Scientist: The target is a transposase IS110-like N-terminal domain-containing protein from Actinomycetes: MDVVHPRCAGIDCSKKDAKVCVRIQGHGRRGASSTVTTWGAMTSQILALREHLIAQKVTCVVIESTSDYWKPFYYLLDDELNMMLINASRVRNVPGRKTDVSDAAWLADLGAHGLVTASLVPPPPIRVGGK

The starting antibody Fv is: VH: QVQLQESGPGLVKPSQTLSLTCSFSGFSLSTTFFRVGWIRQPSGKGLEWLAHINWIDHKRYNPSLKSRLTISKDTSKNQVSLKITSVTAADTAVYFCAHSPQFFNGYTYWGQGTLVTVSS VL: DIQMTQSTSSLSASVGDRVTITCRASQSISGLLNWYQQKPGKAVKLLIYLADFLASGVPSRFSGSGSGTDYTLTISSLQQEDFATYFCQQSRSHPRTFGQGTKLEIK

The two are predicted to dock like this:
Amino acid sequence: MDVVHPRCAGIDCSKKDAKVCVRIQGHGRRGASSTVTTWGAMTSQILALREHLIAQKVTCVVIESTSDYWKPFYYLLDDELNMMLINASRVRNVPGRKTDVSDAAWLADLGAHGLVTASLVPPPPIRVGGK
Amino acid sequence: QVQLQESGPGLVKPSQTLSLTCSFSGFSLSTTFFRVGWIRQPSGKGLEWLAHINWIDHKRYNPSLKSRLTISKDTSKNQVSLKITSVTAADTAVYFCAHSPQFFNGYTYWGQGTLVTVSS
Amino acid sequence: DIQMTQSTSSLSASVGDRVTITCRASQSISGLLNWYQQKPGKAVKLLIYLADFLASGVPSRFSGSGSGTDYTLTISSLQQEDFATYFCQQSRSHPRTFGQGTKLEIK
Repeated sequence: MDVVHPRCAGIDCSKKDAKVCVRIQGHGRRGASSTVTTWGAMTSQILALREHLIAQKVTCVVIESTSDYWKPFYYLLDDELNMMLINASRVRNVPGRKTDVSDAAWLADLGAHGLVTASLVPPPPIRVGGK
Repeated sequence: QVQLQESGPGLVKPSQTLSLTCSFSGFSLSTTFFRVGWIRQPSGKGLEWLAHINWIDHKRYNPSLKSRLTISKDTSKNQVSLKITSVTAADTAVYFCAHSPQFFNGYTYWGQGTLVTVSS
Repeated sequence: DIQMTQSTSSLSASVGDRVTITCRASQSISGLLNWYQQKPGKAVKLLIYLADFLASGVPSRFSGSGSGTDYTLTISSLQQEDFATYFCQQSRSHPRTFGQGTKLEIK
């Protein structure tokens, strides 16, 4: 399986925090290293996460659009990082789905292998009352 | 092959609204992770970033012009538009649209630019 | 706003020369810096992103380096097609801002 983003992150948001996996591909055919960290949903912690991901030189950040918990992370990170917003329910039939502890690593793996496509993009926001 | 083409009025009178359109071929605004920006270059001067819009309608404006700028997308026409209200001679420039694909904040694809002159 | 300064507005060089173009930010931009090439009658071309990553299809004679506030673009052996204007651009904050450009001319 080809790696298109050797340095990729996955963000699994919940109500009070997010699990973030930074996946770094090893040299040659060596396996990837994955480090999972936990970040709070307050602005100061999301901005610290932003600096962490910049320092890691990630070229792709995959974030799941389930619920509204992704929004503070997406809008604060999108200015400096290459954010990929996906609907994880569209990939739930992928073999090897893991527990909540491993969901961030699974998102990073999807990003690293270029398995995040336009077909995974969430539906457009519903506009009430017109233009 | 990704291509961008700016379309604009050429000549606009002071105080009027300048409307610009960027048309895309080789990718679809309805099916890609896009970020499209507008950049201008007055004659003999540097580049000035004006605004961007992304695939989920997240918008940013240059604060020095923010009250005069409106960026929008029309996914059915595969177009992004920019309006600048209350134009003056200072708005005379070549206007570029540019696309930053899913990888980075850099603008990978640029249109060739369209000259807009603000003159009575 | 973060100001980007390219201290040299024009630079003369010959084919085969090693050329270095500098760019300074008014505050740290943490490597969120891009380099572009502009030629008359042609679309602007991205050369370098994230300070030191080579964009797709860009010849390996181009390289970027730097951190914090100070960044450089290097052309290791100048070719005929490299005579152009070069701009840096920061992506650390909004608004995005560009250097004023460095025009590379034939000596």

Colleague: All structures and binding changes here are computed predictions, not measurements.

Scientist: Numbering sequentially along the heavy (H:) and light (L:) chains, with target residues unprefixed, is H:F33L+L:S30F a tighter or looser binder than the start?

Colleague: Much looser, by prediction. H:F33 in CDR-H1 rests against M84, V116, T117 and V121, while L:S30 only grazes I54. The variant cannot be placed reliably. Leucine may cover that largely hydrophobic patch poorly, but either edit could be responsible.

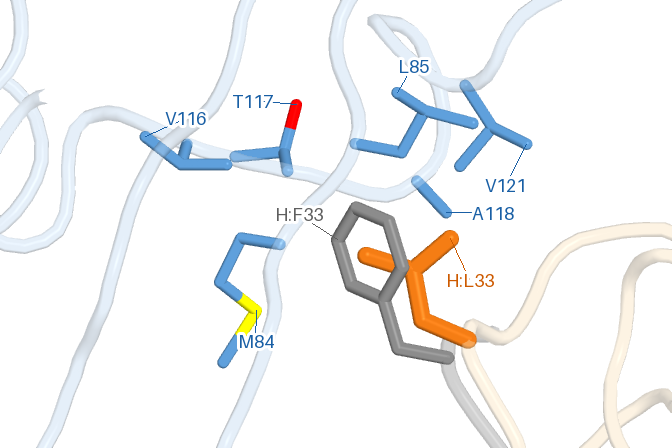
H:F33L is overlaid on the earlier pose, with the old side chain gray, the new one orange, and target residues including M84, V116 and V121 blue. Here and below, any dashes link polar atoms that lie close in one sampled model; a bond that most other predictions lack is treated as absent in the text.

Scientist: Does H:F104L+L:D52N bind more tightly than the running best?

Colleague: No, predicted binding is far weaker. H:F104 just brushes N82, whereas L:D52 forms a salt bridge with K57. Losing that charge is a plausible cause, but the edits come together and the variant's pose is uncertain.

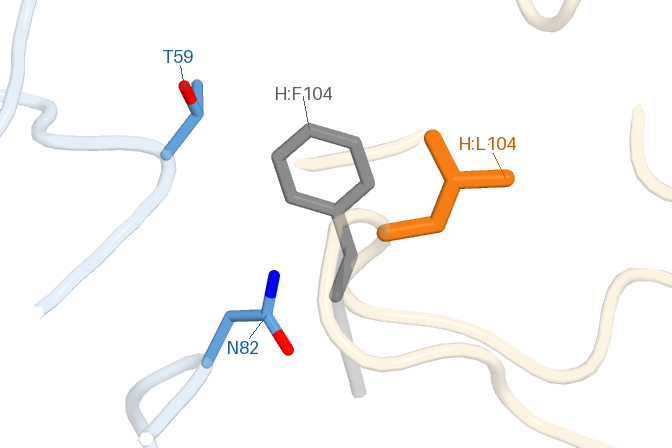
H:F104L is overlaid on the earlier pose beside T59 and N82.

Scientist: True or false: H:Q102P would cost some binding.

Colleague: False; it gains predicted binding and becomes the running best. In CDR-H3, proline keeps glutamine's contact with M84. The backbone hydrogen bonds from H:Q102 and H:F103 to N82 give way to one from H:P101, and H:F33 now reaches L85. Proline may stiffen the loop in a useful shape.

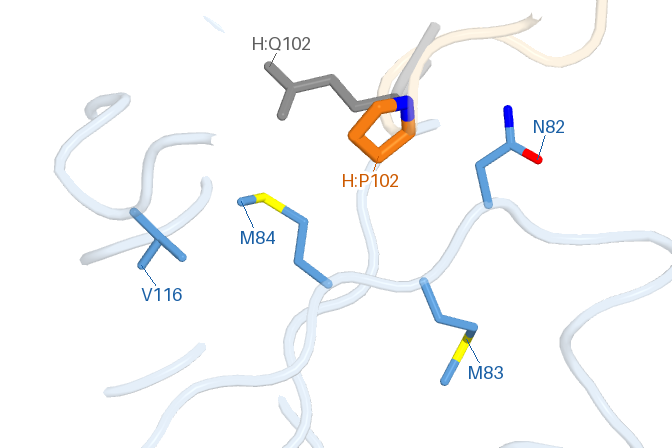
H:Q102P is shown with N82, M83, M84 and V116.

Scientist: If we swap in L:L50D, does the binder hold on any differently?

Colleague: Yes, it is predicted to lose much of its hold. L:L50 in CDR-L2 lies against T59 and hydrogen-bonds to K57 through its own backbone. No dependable pose emerges with aspartate, perhaps because partly burying a charge against T59 is costly.

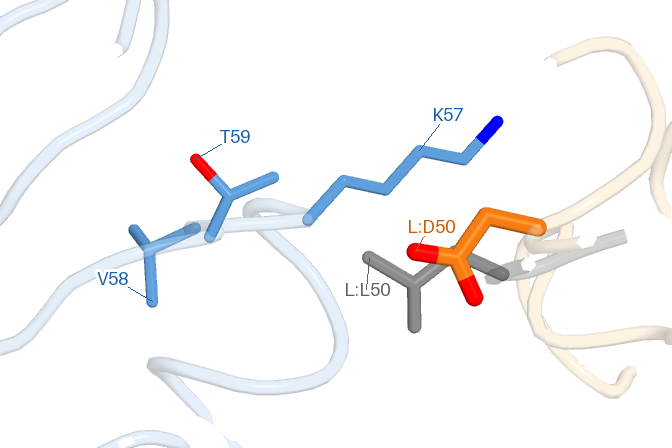
L:L50D is shown with K57, V58 and T59.

Scientist: Relative to the running best, is H:R35S tighter or looser?

Colleague: Far looser in the prediction, with no settled pose. H:R35 forms a salt bridge with D78 and hydrogen-bonds to its backbone. Serine has neither the charge nor the reach, which probably explains the loss.

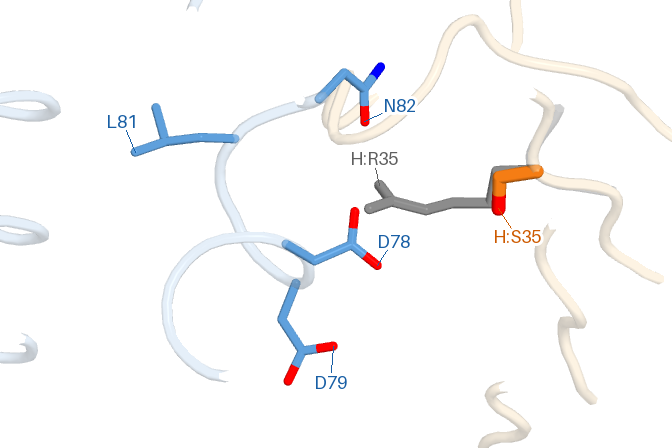
H:R35S is overlaid on the earlier pose near D78, D79 and N82.

Scientist: Does H:F33R bind the target more tightly?

Colleague: No, modelled binding is much weaker. In the running best, H:F33 nestles against M84, L85 and A118. Arginine's contacts are uncertain, but a positive charge seems ill suited to those nonpolar neighbors.

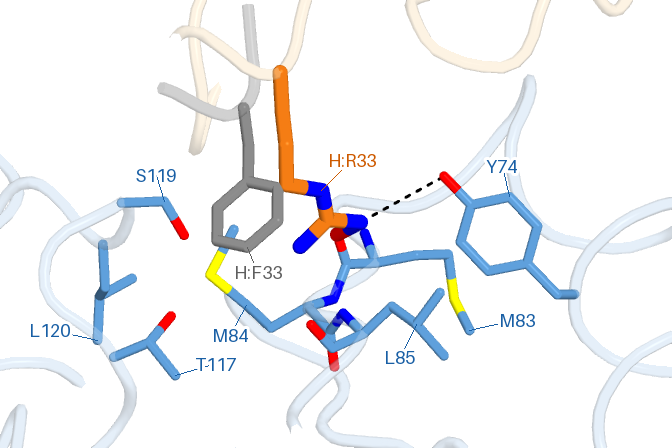
H:F33R is shown with target residues including Y74, M84 and L85.

Scientist: True or false: H:I56S would weaken binding.

Colleague: True, and the predicted loss is large. H:I56 in CDR-H2 leans on Y74 and Y75. The variant has no trustworthy pose; small, polar serine presumably cannot replace isoleucine's packing against these aromatic residues.

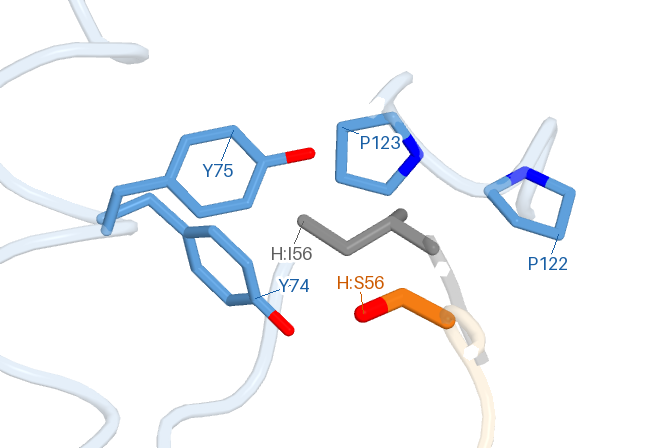
H:I56S is shown with Y74, Y75, P122 and P123.

Scientist: Does swapping in H:P102H change the binder's hold?

Colleague: Yes, its predicted hold drops sharply. H:P102 sits against M84, while the histidine variant cannot be positioned with confidence. Since glutamine also fits here, the trouble may be histidine's bulky ring as well as the loss of proline's rigidity.

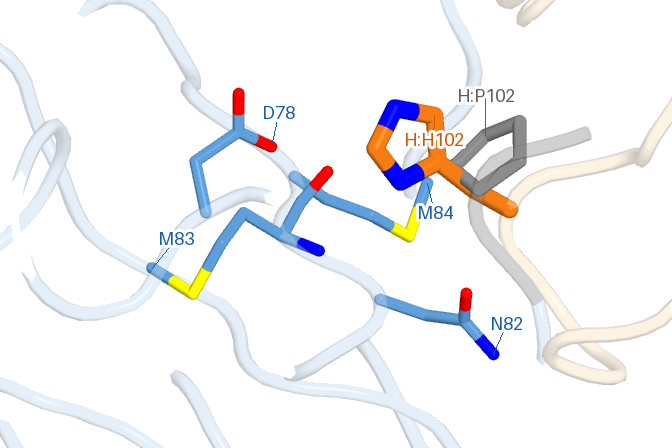
H:P102H is shown with D78, N82, M83 and M84.

Scientist: Is H:W55L+L:D52Q a tighter or a looser binder?

Colleague: It is computed to be far looser, without a reliable pose. H:W55 touches Y74 and L85 and hydrogen-bonds to Y74, and L:D52 pairs with K57. Leucine lacks tryptophan's broad ring and hydrogen-bond donor, and glutamine lacks aspartate's charge, so either or both may matter.

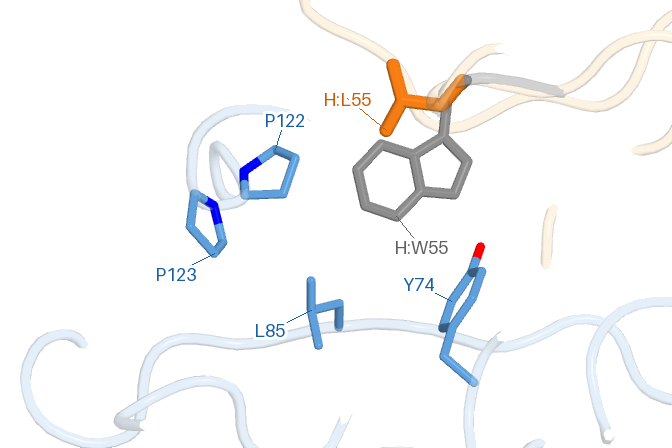
H:W55L is overlaid on the earlier pose near Y74, L85 and P123.

Scientist: Does H:N105A bind more tightly than the running best?

Colleague: No, binding is predicted to be weaker. H:N105 in CDR-H3 only skims E80 and L81, and alanine makes no consistent target contact. Such light contacts do not readily explain the loss.

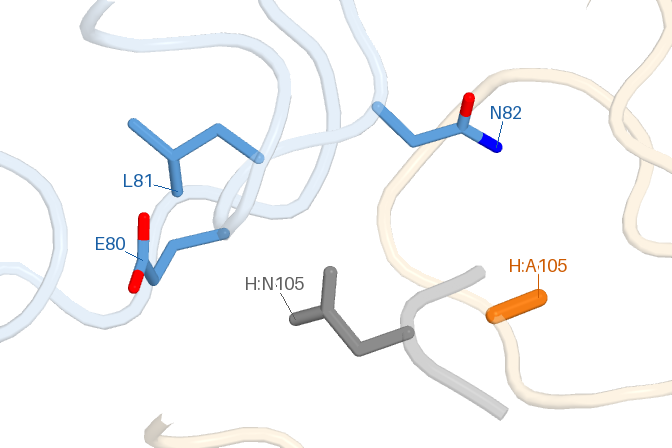
H:N105A is shown with E80, L81 and N82.

Scientist: True or false: H:T31H+H:R35Q would cost binding.

Colleague: True; much of the predicted binding goes, and the pose is unresolved. H:T31 hardly meets A118 and S119, whereas H:R35 holds D78 by a salt bridge and a hydrogen bond. The H:R35S result makes losing arginine the likelier cause, though histidine could contribute.

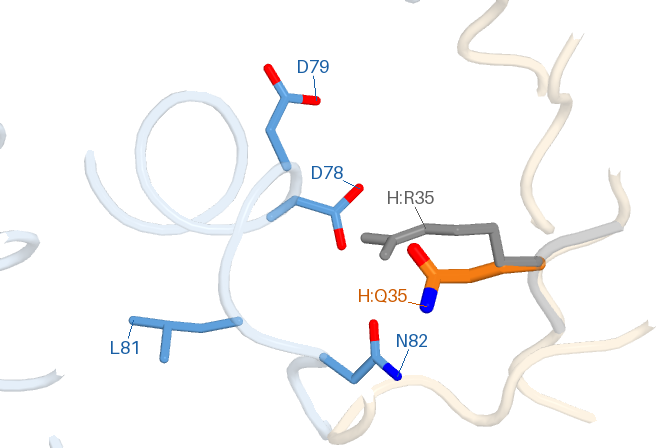
H:R35Q is overlaid on the earlier pose near D78, D79 and N82.

Scientist: With H:S100Q+H:F104I swapped in, does the binder hold on differently?

Colleague: Yes, it is expected to hold on better, and both edits carry forward. H:S100 only grazes N82, but the longer glutamine hydrogen-bonds to it. H:I104 keeps phenylalanine's backbone bond to N82, while H:N105 gains a bond to N82 and H:P101 loses its own. H:F33 trades A118 for V116, and H:F103 leaves C60. Better bonding around N82 may be the reason, but neither edit can be credited alone.

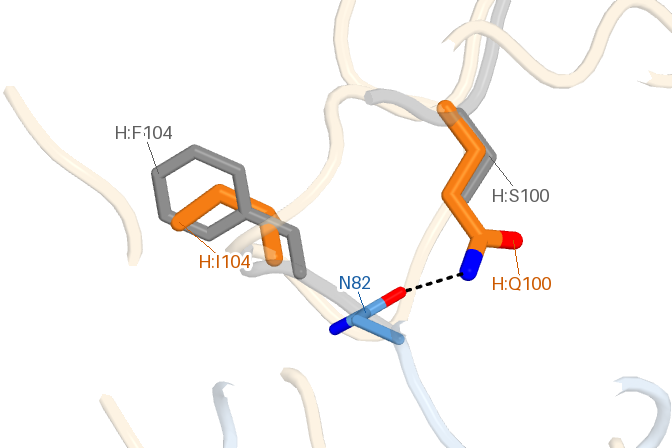
H:S100Q+H:F104I is shown with N82.

Scientist: Against this running best, is H:F33Q tighter or looser?

Colleague: Tighter, by prediction, so it becomes the running best. Phenylalanine contacts M84, L85 and V116; glutamine keeps M84 and L85 and hydrogen-bonds to the L85 backbone. An uncharged side chain that both packs and bonds seems to suit this strand.

Elsewhere, H:P101 regains its bond to N82 and H:F103 settles against C60 and V62. The predicted gain comes despite lost hydrogen bonds from H:N54 to Y74 and D78, and from H:H58 to D78.

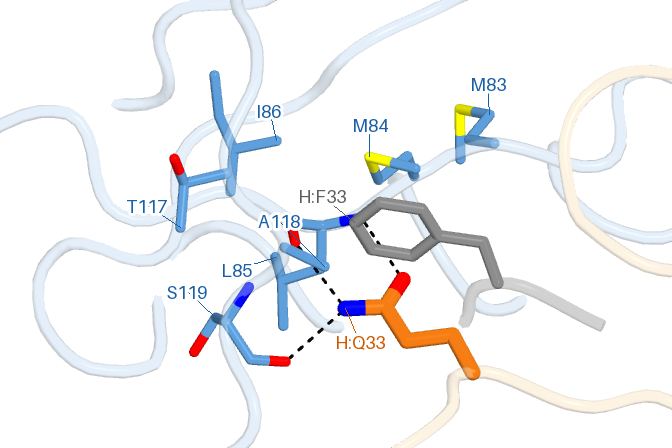
H:F33Q is shown with target residues including M84, L85 and A118.

Scientist: Does H:F103M give tighter binding?

Colleague: No, computed binding is weaker. Methionine keeps phenylalanine's contacts with C60 and M84 and the backbone-to-backbone bond with N82, but loses V62. H:R35 gains packing on D78 and H:Q100 on N82, while H:H58 loses Y75 and H:N105 loses its D79 backbone bond and E80 packing. The aromatic ring probably fills this hydrophobic spot better than a flexible chain.

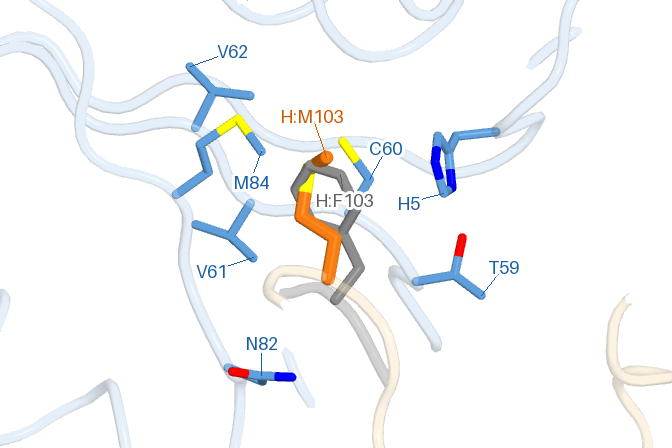
H:F103M is shown with target residues including C60, V62, N82 and M84.

Scientist: True or false: H:T31I would cost the binder some binding.

Colleague: False; predicted binding is about the same, and the edit is not kept. H:T31 has no stable target contact, and isoleucine merely brushes A118 and P123, consistent with a position on the interface's rim.

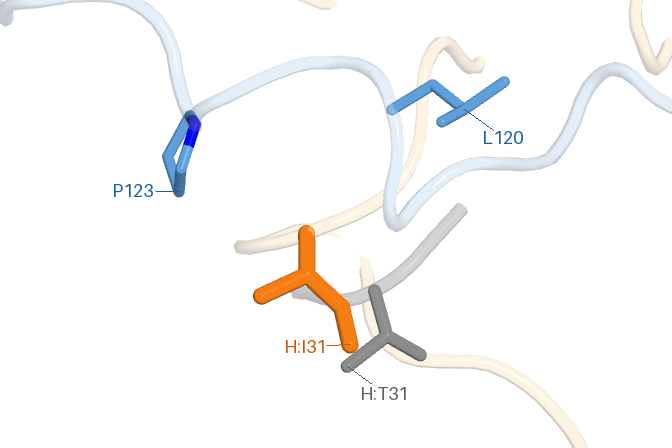
H:T31I is shown with L120 and P123.

Scientist: If we swap in H:R35Y, is the hold any different?

Colleague: Yes, it loses hold in the prediction. Tyrosine hydrogen-bonds to Y74 and D78 and lies against D78 and N82, but arginine's salt bridge with D78 is gone. H:N54 gains a bond to D78 and H:F103 a contact with the target's H5. However, H:F103 loses its backbone bond with N82, and H:N105 its D79 bond and E80 packing. Tyrosine's contacts appear to compensate only partly for the missing charge.

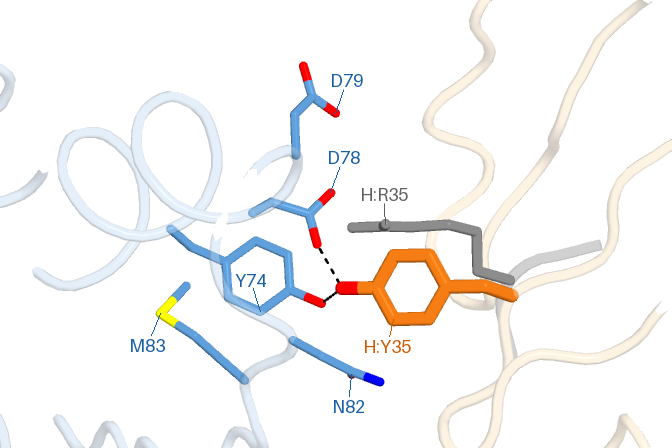
H:R35Y is shown with target residues including Y74, D78 and N82.

Scientist: Which design is best overall?

Colleague: The one carrying H:F33Q+H:S100Q+H:Q102P+H:F104I, which has a confidently modelled interface and is predicted to bind far better than the start. Its sequence is: VH: QVQLQESGPGLVKPSQTLSLTCSFSGFSLSTTQFRVGWIRQPSGKGLEWLAHINWIDHKRYNPSLKSRLTISKDTSKNQVSLKITSVTAADTAVYFCAHQPPFINGYTYWGQGTLVTVSS VL: DIQMTQSTSSLSASVGDRVTITCRASQSISGLLNWYQQKPGKAVKLLIYLADFLASGVPSRFSGSGSGTDYTLTISSLQQEDFATYFCQQSRSHPRTFGQGTKLEIK

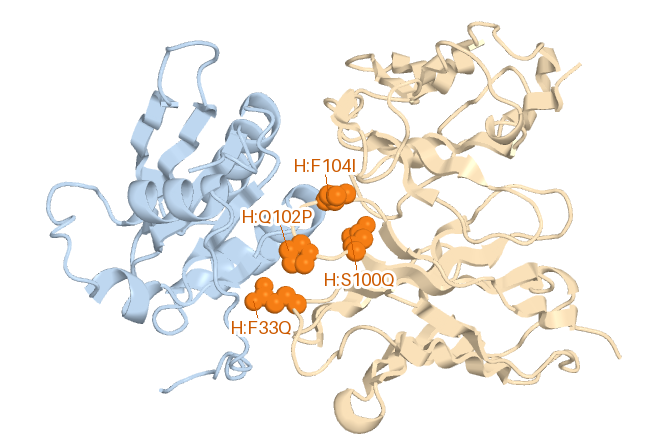
The final complex is shown with the target pale blue, the binder pale orange, and side chains that differ from the start as orange spheres.

Scientist: What does this target want from a binder?

Colleague: The predictions favor arginine at H:35 opposite D78, and hydrophobic packing from H:I56 on W70, Y74 and Y75, from H:F103 on C60, V62 and M84, and from L:L50 on T59. At H:33 they prefer glutamine, which both packs and bonds to the L85 backbone. In CDR-H3 they favor proline at H:102 and hydrogen bonds around N82, with H:Q100 and H:I104 supported as a pair and H:N105 retained. H:W55 and the salt bridge from L:D52 to K57 also look worth keeping, though that evidence comes from combined edits.

They argue against removing the charge at H:35, placing arginine at H:33 or aspartate at L:50, putting histidine at H:102, and trimming the side chains at H:56, H:103 or H:105.